# Designing a nanobody against a HicB-like antitoxin

The target is a HicB-like antitoxin domain-containing protein from Limosilactobacillus, or possibly one domain of it.

Target sequence: MDLVTYPAVLTTTENEYRIEFPDLPAANVVDQDLERAQLRARIGLALMIADRLSHFEPVPQPGTVALPDLATNQQEIAVTTDLDQY

Starting nanobody, numbered sequentially along the chain: QVQLVESGGGLVQAGGSLRLSCAASGRTSGIIVMAWFRRAPGKEREFVAAIRFSLGAPYYTDSVKGRFTISRDHAKNTVSLQMNSLRPEDTAVYYCAARDFNSHSGKFTESWGQGTRVTVSA

A model of the two together, with the target as the first chain:
Amino acid sequence: MDLVTYPAVLTTTENEYRIEFPDLPAANVVDQDLERAQLRARIGLALMIADRLSHFEPVPQPGTVALPDLATNQQEIAVTTDLDQY
Amino acid sequence: QVQLVESGGGLVQAGGSLRLSCAASGRTSGIIVMAWFRRAPGKEREFVAAIRFSLGAPYYTDSVKGRFTISRDHAKNTVSLQMNSLRPEDTAVYYCAARDFNSHSGKFTESWGQGTRVTVSA
Repeated sequence: MDLVTYPAVLTTTENEYRIEFPDLPAANVVDQDLERAQLRARIGLALMIADRLSHFEPVPQPGTVALPDLATNQQEIAVTTDLDQY
Repeated sequence: QVQLVESGGGLVQAGGSLRLSCAASGRTSGIIVMAWFRRAPGKEREFVAAIRFSLGAPYYTDSVKGRFTISRDHAKNTVSLQMNSLRPEDTAVYYCAARDFNSHSGKFTESWGQGTRVTVSA
């Protein structure tokens, strides 16, 4: 079990949830279902990190890119994933 | 710290086969990927093959697909490279490498072996 945690911004609109990773934008997800968005974010985060590790590319450390000023429909969340699972 | 030790290099005739092995020791529980790179005389180090250590998914550079097979023994913390149909162009020092996550430091790290020489004669 190799757990890593990255900050993300959750944006909520009427029928859409967006999870965006400042450090790893390729892992960003959009979904109409919150639980599905959170799951896809965990999987996408693990896959993006594993891809960089497999190509011996740098992996940005969590919090390397600053979070933006958050709007009222946005909140900071922490996304934790297991690098041994995906 | 992860320490990596390669073995199995040597001299072989073109068309022959050779099997390299790499043993990992130290803090091995955080290993995510193990890989082989090679450096031919006068060239930069290049990627050969990698494997997701717990999941077993392999990746290869195009020039070795169908000829080389990477495998791992998770219980023994080893990775192997079976090299078939060897060509003189495969002559190089072969390096084992690992990418791991250190849960104490929260950092991703990279470890390299000393290399093992493979010479393929015409």

Every structure and every effect on binding described here comes from computation, not from experiment.

1. What happens when E110Y puts an aromatic ring in the binder's CDR3? The design ranks far worse, and the starting sequence remains the parent, the design on which the next edit is made. Binder Glu110 lies against target Phe56, whereas the tyrosine variant cannot be placed on the target with confidence. Aromatic rings often pair well, but Phe56 is already surrounded by binder side chains, so there may be no room for another ring.

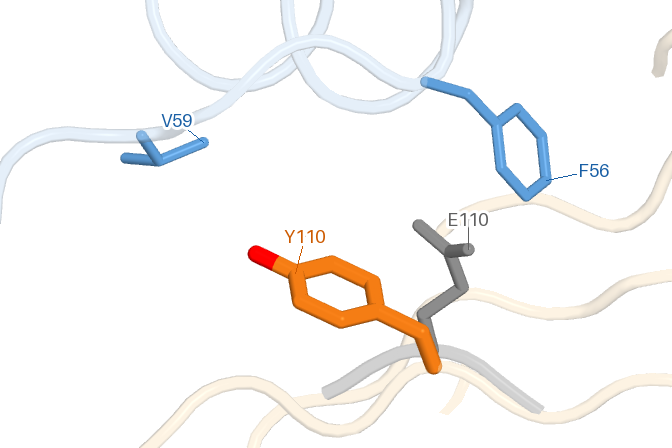
E110Y laid onto the parent's pose, with the old side chain in gray, the new one in orange, and target Phe56 and Val59 in blue. Here and below, any dashes link polar atoms that lie close in one sampled model; a bond that most other predictions lack is treated as absent in the text.

2. How does the design respond to F108W, which enlarges a ring in CDR3? It ranks far better and becomes the parent. Binder Phe108 sits on a hydrophobic patch formed by target Ile49, Leu53, Val59 and Leu83. Trp108 gives up Leu83 but reaches target Val4 and Gln61, hydrogen-bonds to Tyr6, and makes a backbone hydrogen bond to Gln61. Neighboring contacts shift too: binder Val33 and Phe47 now meet target Phe56, and binder Arg52 gains a salt bridge to target Asp2. The indole probably suits this patch because it combines a broad nonpolar face with a hydrogen-bond donor.

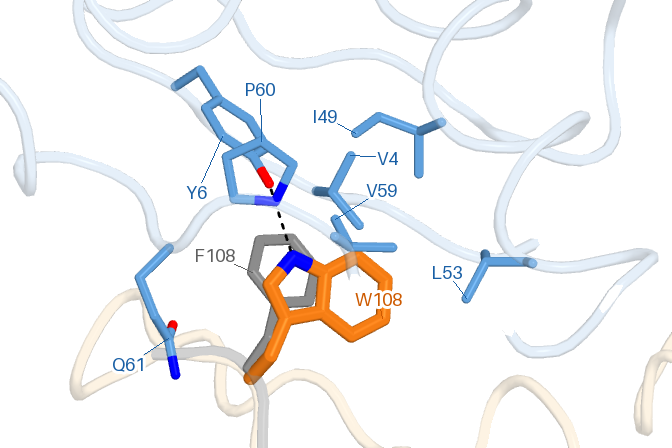
F108W, with the old binder laid onto the new pose, among target Val4, Tyr6, Ile49, Leu53, Val59 and Gln61.

3. What comes of removing a CDR2 side chain with R52G? The variant ranks far worse and is dropped. In the parent, binder Arg52 forms salt bridges with target Asp2 and Asp84; with glycine, no reliable complex is predicted. Losing the long, charged side chain is a plausible cause, and glycine may also loosen the loop.

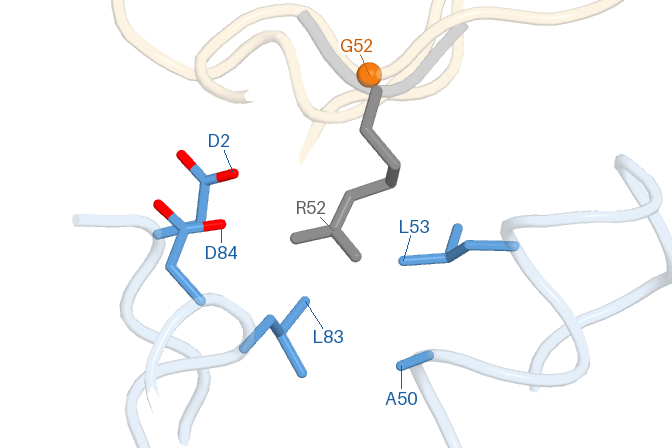
R52G laid onto the parent's pose, near target Asp2, Ala50, Leu53, Leu83 and Asp84.

4. Does S54R, which adds a positive charge to CDR2, change the ranking? It stays about the same, and the parent is kept. Binder Ser54 hydrogen-bonds to target Asp2, while Arg54 instead rests against target Met1 and forms a salt bridge with Asp84. This looks like an even exchange of polar contacts.

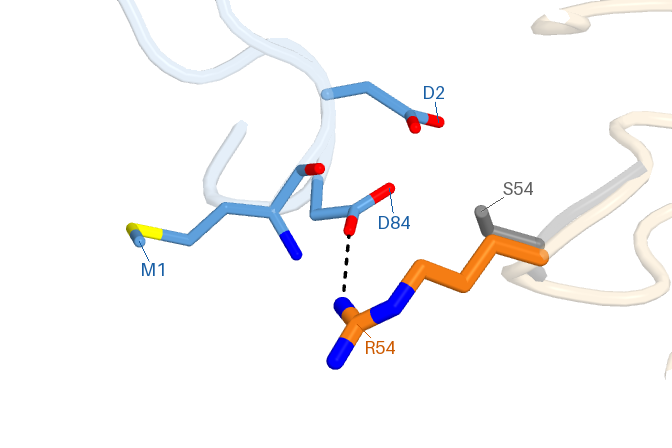
S54R beside target Met1, Asp2 and Asp84.

5. What about I32L, which moves the branch point of a CDR1 side chain? The result is roughly a tie, so the edit is not carried forward. Binder Ile32 touches target Asp2 and Leu83, and Leu32 touches Asp2 and Leu53. Meanwhile, binder Ser54 loses its hydrogen bond, and binder Arg52 trades its salt bridges for packing against target Ala50 and Ser54. Those salt bridges therefore seem replaceable, at least when the arginine finds other contacts.

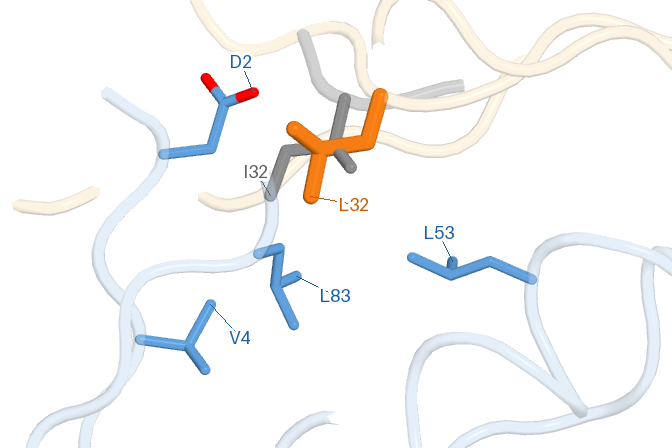
I32L with target Asp2, Val4, Leu53 and Leu83.

6. Where does R52N, with its short, neutral amide in CDR2, leave the design? It ranks far worse than the parent, which keeps Arg52. The arginine reaches target Asp2 and Asp84, but the asparagine variant has no dependable predicted arrangement. Polarity alone appears insufficient, and step 5 suggests that arginine's length and packing surface may count alongside its charge.

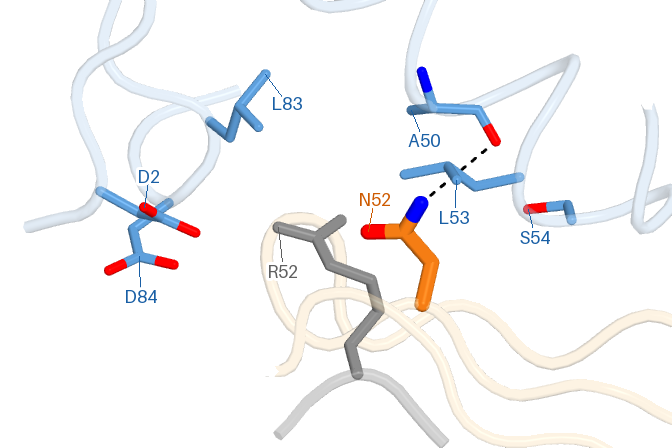
R52N with target Asp2, Ala50, Leu53, Ser54, Leu83 and Asp84.

7. How does A97F fare, replacing a methyl group with a ring at the base of CDR3? It ranks far worse and is discarded. Binder Phe97 contacts target Phe56 just as Ala97 does, but binder Val33, Arg99 and Glu110 all lose touch with that residue. The likely explanation is that alanine leaves room for the target's ring, while phenylalanine intrudes on the pocket that holds it.

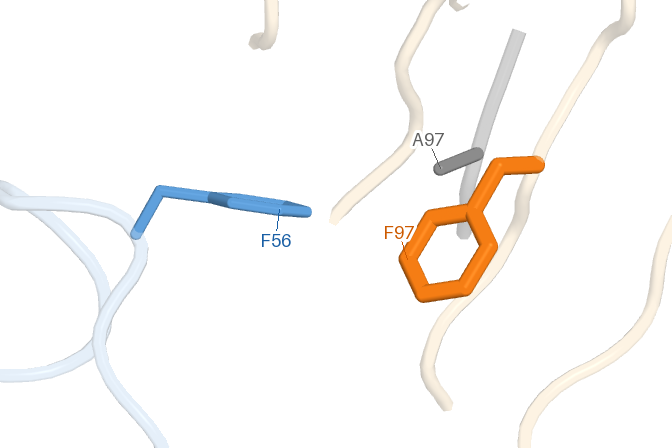
A97F next to target Phe56.

8. What is the effect of K107T, which shortens a CDR3 side chain and removes its charge? The ranking is essentially unchanged, and the parent stays. Binder Lys107 only grazes target Gln61 and Pro62, and Thr107 does likewise. With so little contact, the swap probably has little to gain or lose.

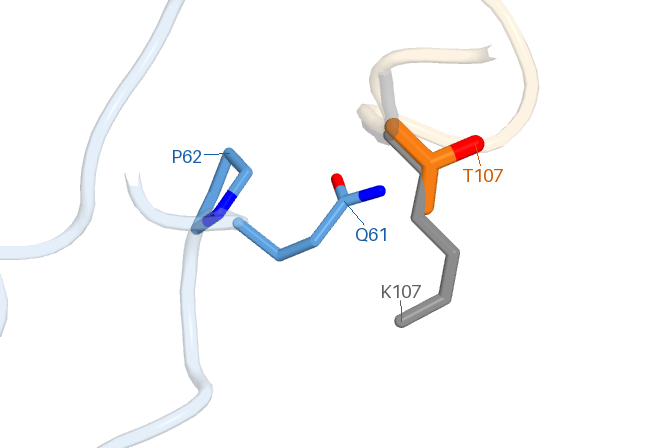
K107T near target Gln61 and Pro62.

9. What if W108M exchanges the CDR3 indole for a flexible hydrophobic chain? The design ranks far worse, so Trp108 is retained. The tryptophan spans target Val4, Ile49, Leu53, Val59 and Gln61 and hydrogen-bonds to Tyr6, whereas the methionine variant's placement is uncertain. Being nonpolar is apparently not enough here: methionine has neither the flat, rigid surface nor the ring NH.

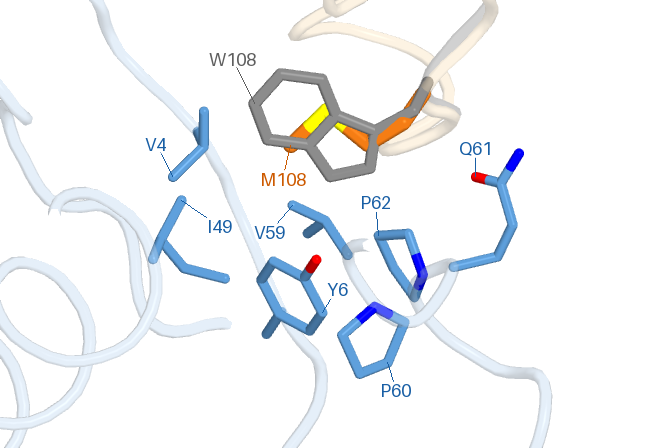
W108M laid onto the parent's pose, with target Val4, Tyr6, Ile49 and Val59 through Pro62.

10. Does neutralizing a CDR3 acid with E110Q make a difference? The variant ranks about level with the parent and is not adopted. Binder Gln110 lies against target Phe56 as Glu110 does. Set beside the tyrosine of step 1, this suggests that size and shape matter more at this position than negative charge.

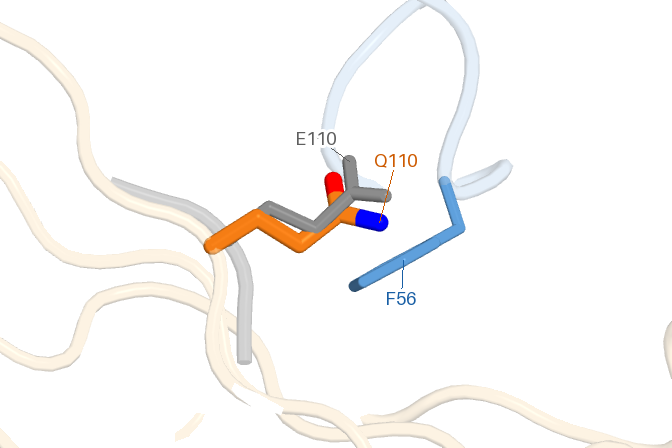
E110Q beside target Phe56.

11. How does W108Q, which puts a polar amide in CDR3, compare with the parent? It ranks far worse and is set aside. Binder Trp108 covers the hydrophobic patch and bonds to target Tyr6, but with glutamine the prediction settles on no trustworthy complex. Glutamine can donate a hydrogen bond too, so that ability seems inadequate without the aromatic surface.

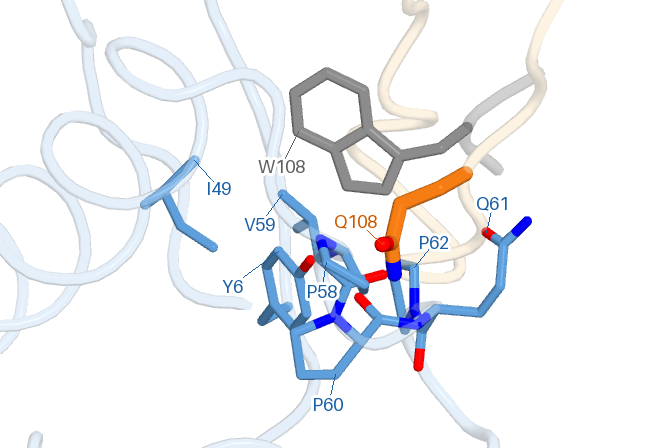
W108Q laid onto the parent's pose, with target Tyr6, Ile49 and Pro58 through Pro62.

12. What follows when A98W introduces a bulky ring near the start of CDR3? The design ranks better and becomes the parent, now carrying F108W/A98W. Binder Ala98 hardly meets target Phe56, and the same is true of Trp98, so direct contact does not explain the gain. Elsewhere, binder Arg52 picks up target Leu53, binder Ser54 hydrogen-bonds to target Asp84, and binder Trp112 settles against target Phe56 as binder Glu110 draws away. The tryptophan may act indirectly, by adjusting the loop or how the nanobody sits.

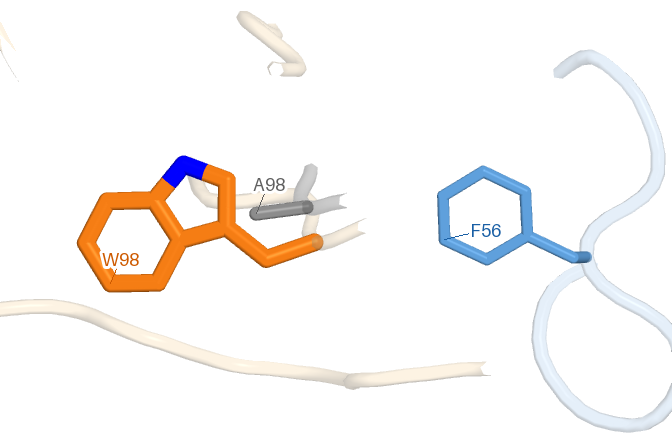
A98W near target Phe56.

13. With Trp98 present, what does W108F do by restoring the starting residue at that CDR3 position? It ranks far worse, and the parent stands. Binder Phe108 contacts only target Leu53 and Val59, without tryptophan's hydrogen bonds or its reach to Val4, Ile49 and Gln61. Binder Phe47 also parts from target His55 and Phe56. This mirrors step 2 and supports the idea that the patch favors the indole specifically.

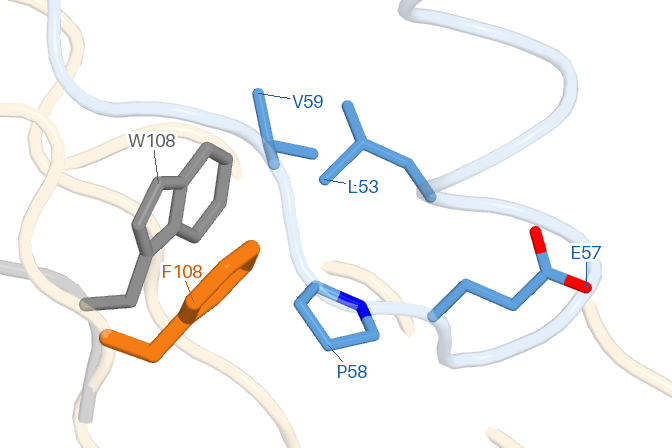
W108F, with the old binder laid onto the new pose, beside target Leu53, Glu57, Pro58 and Val59.

14. How does the ranking respond to E110G, which strips a side chain from CDR3? The variant comes out far worse and is not kept. Binder Glu110 only brushes target Phe56 in this parent, yet the glycine variant cannot be positioned reliably. So slight a contact does not account for the drop. Perhaps glutamate or glutamine supports a loop shape that glycine loosens and tyrosine crowds.

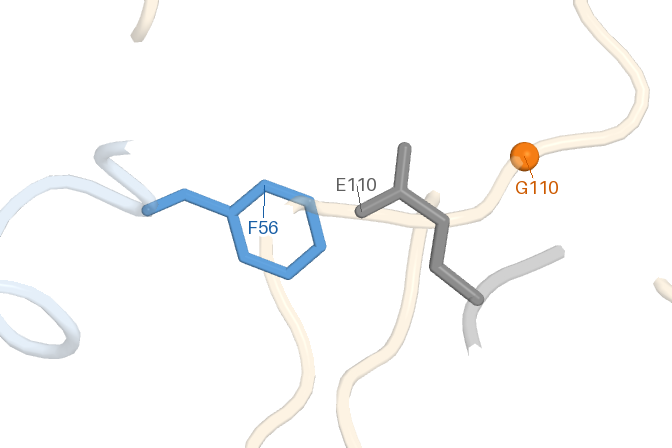
E110G laid onto the parent's pose, near target Phe56.

15. What results from R52H, which places an imidazole ring in CDR2? The design ranks far worse, leaving the parent unchanged. Binder Arg52 pairs with target Asp2 and Asp84 and leans on Leu53, while histidine yields no convincing model of the complex. Histidine is shorter and mostly uncharged at neutral pH, so, like glycine and asparagine, it probably lacks the combination of reach and charge that suits this site.

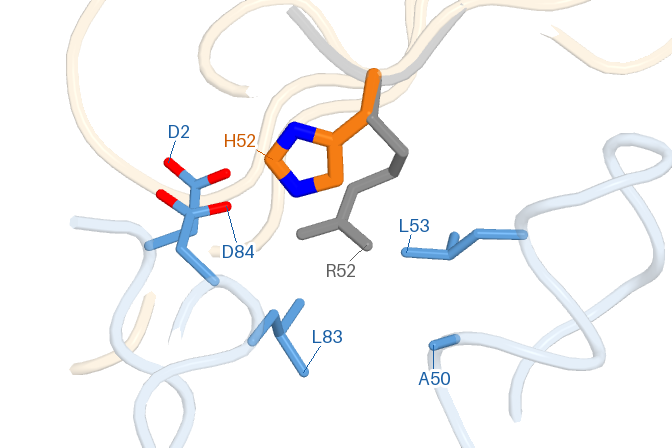
R52H laid onto the parent's pose, with target Asp2, Ala50, Leu53, Leu83 and Asp84.

16. What happens when G106F gives a CDR3 glycine an aromatic side chain? It ranks far worse, and the glycine stays. Binder Gly106 makes only glancing contact with target Pro62, and the phenylalanine variant has no well-defined placement. The contacts leave the cause open, though the loop may need glycine's backbone freedom or lack space for a ring.

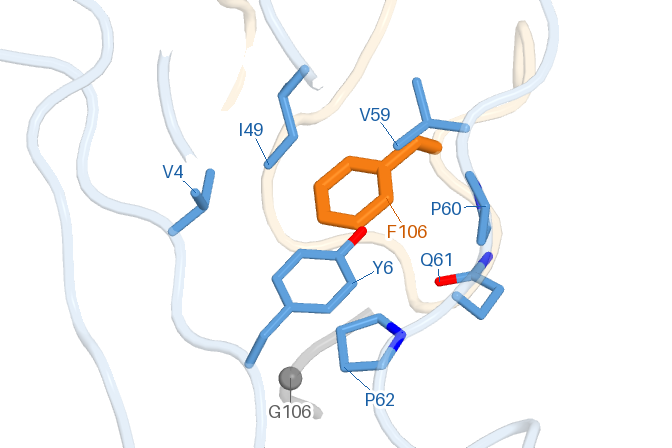
G106F laid onto the parent's pose, with target Val4, Tyr6, Ile49 and Val59 through Pro62.

The best design overall is F108W/A98W, which ranks far better than the start and has a confidently predicted interface.

Final sequence: QVQLVESGGGLVQAGGSLRLSCAASGRTSGIIVMAWFRRAPGKEREFVAAIRFSLGAPYYTDSVKGRFTISRDHAKNTVSLQMNSLRPEDTAVYYCAWRDFNSHSGKWTESWGQGTRVTVSA

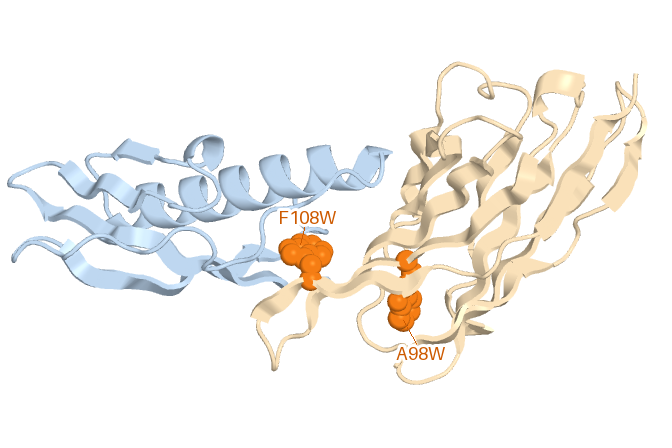
The whole final complex, with the target in pale blue, the binder in pale orange, and the side chains changed by F108W/A98W as orange spheres.

What, then, does this target want from a binder? The predictions favor tryptophan at binder position 108, covering the hydrophobic patch of target Val4, Ile49, Leu53 and Val59 and hydrogen-bonding to Tyr6 and Gln61. They also favor a pocket for target Phe56, lined by binder Val33, Ala35, Phe37, Phe47, Arg99 and Trp112, with a small alanine at 97. Facing the target's acidic Asp2 and Asp84, they prefer the long, positive Arg52 on the binder. Tryptophan at binder position 98 helps as well, apparently indirectly.

The edits I32L, S54R, K107T and E110Q are each tolerated without predicted gain. The predictions argue against replacing binder Trp108 or Arg52 with smaller residues, putting bulky rings at 97, 106 or 110, or reducing 110 to glycine. Even a residue that scarcely touches the target may not be free to change.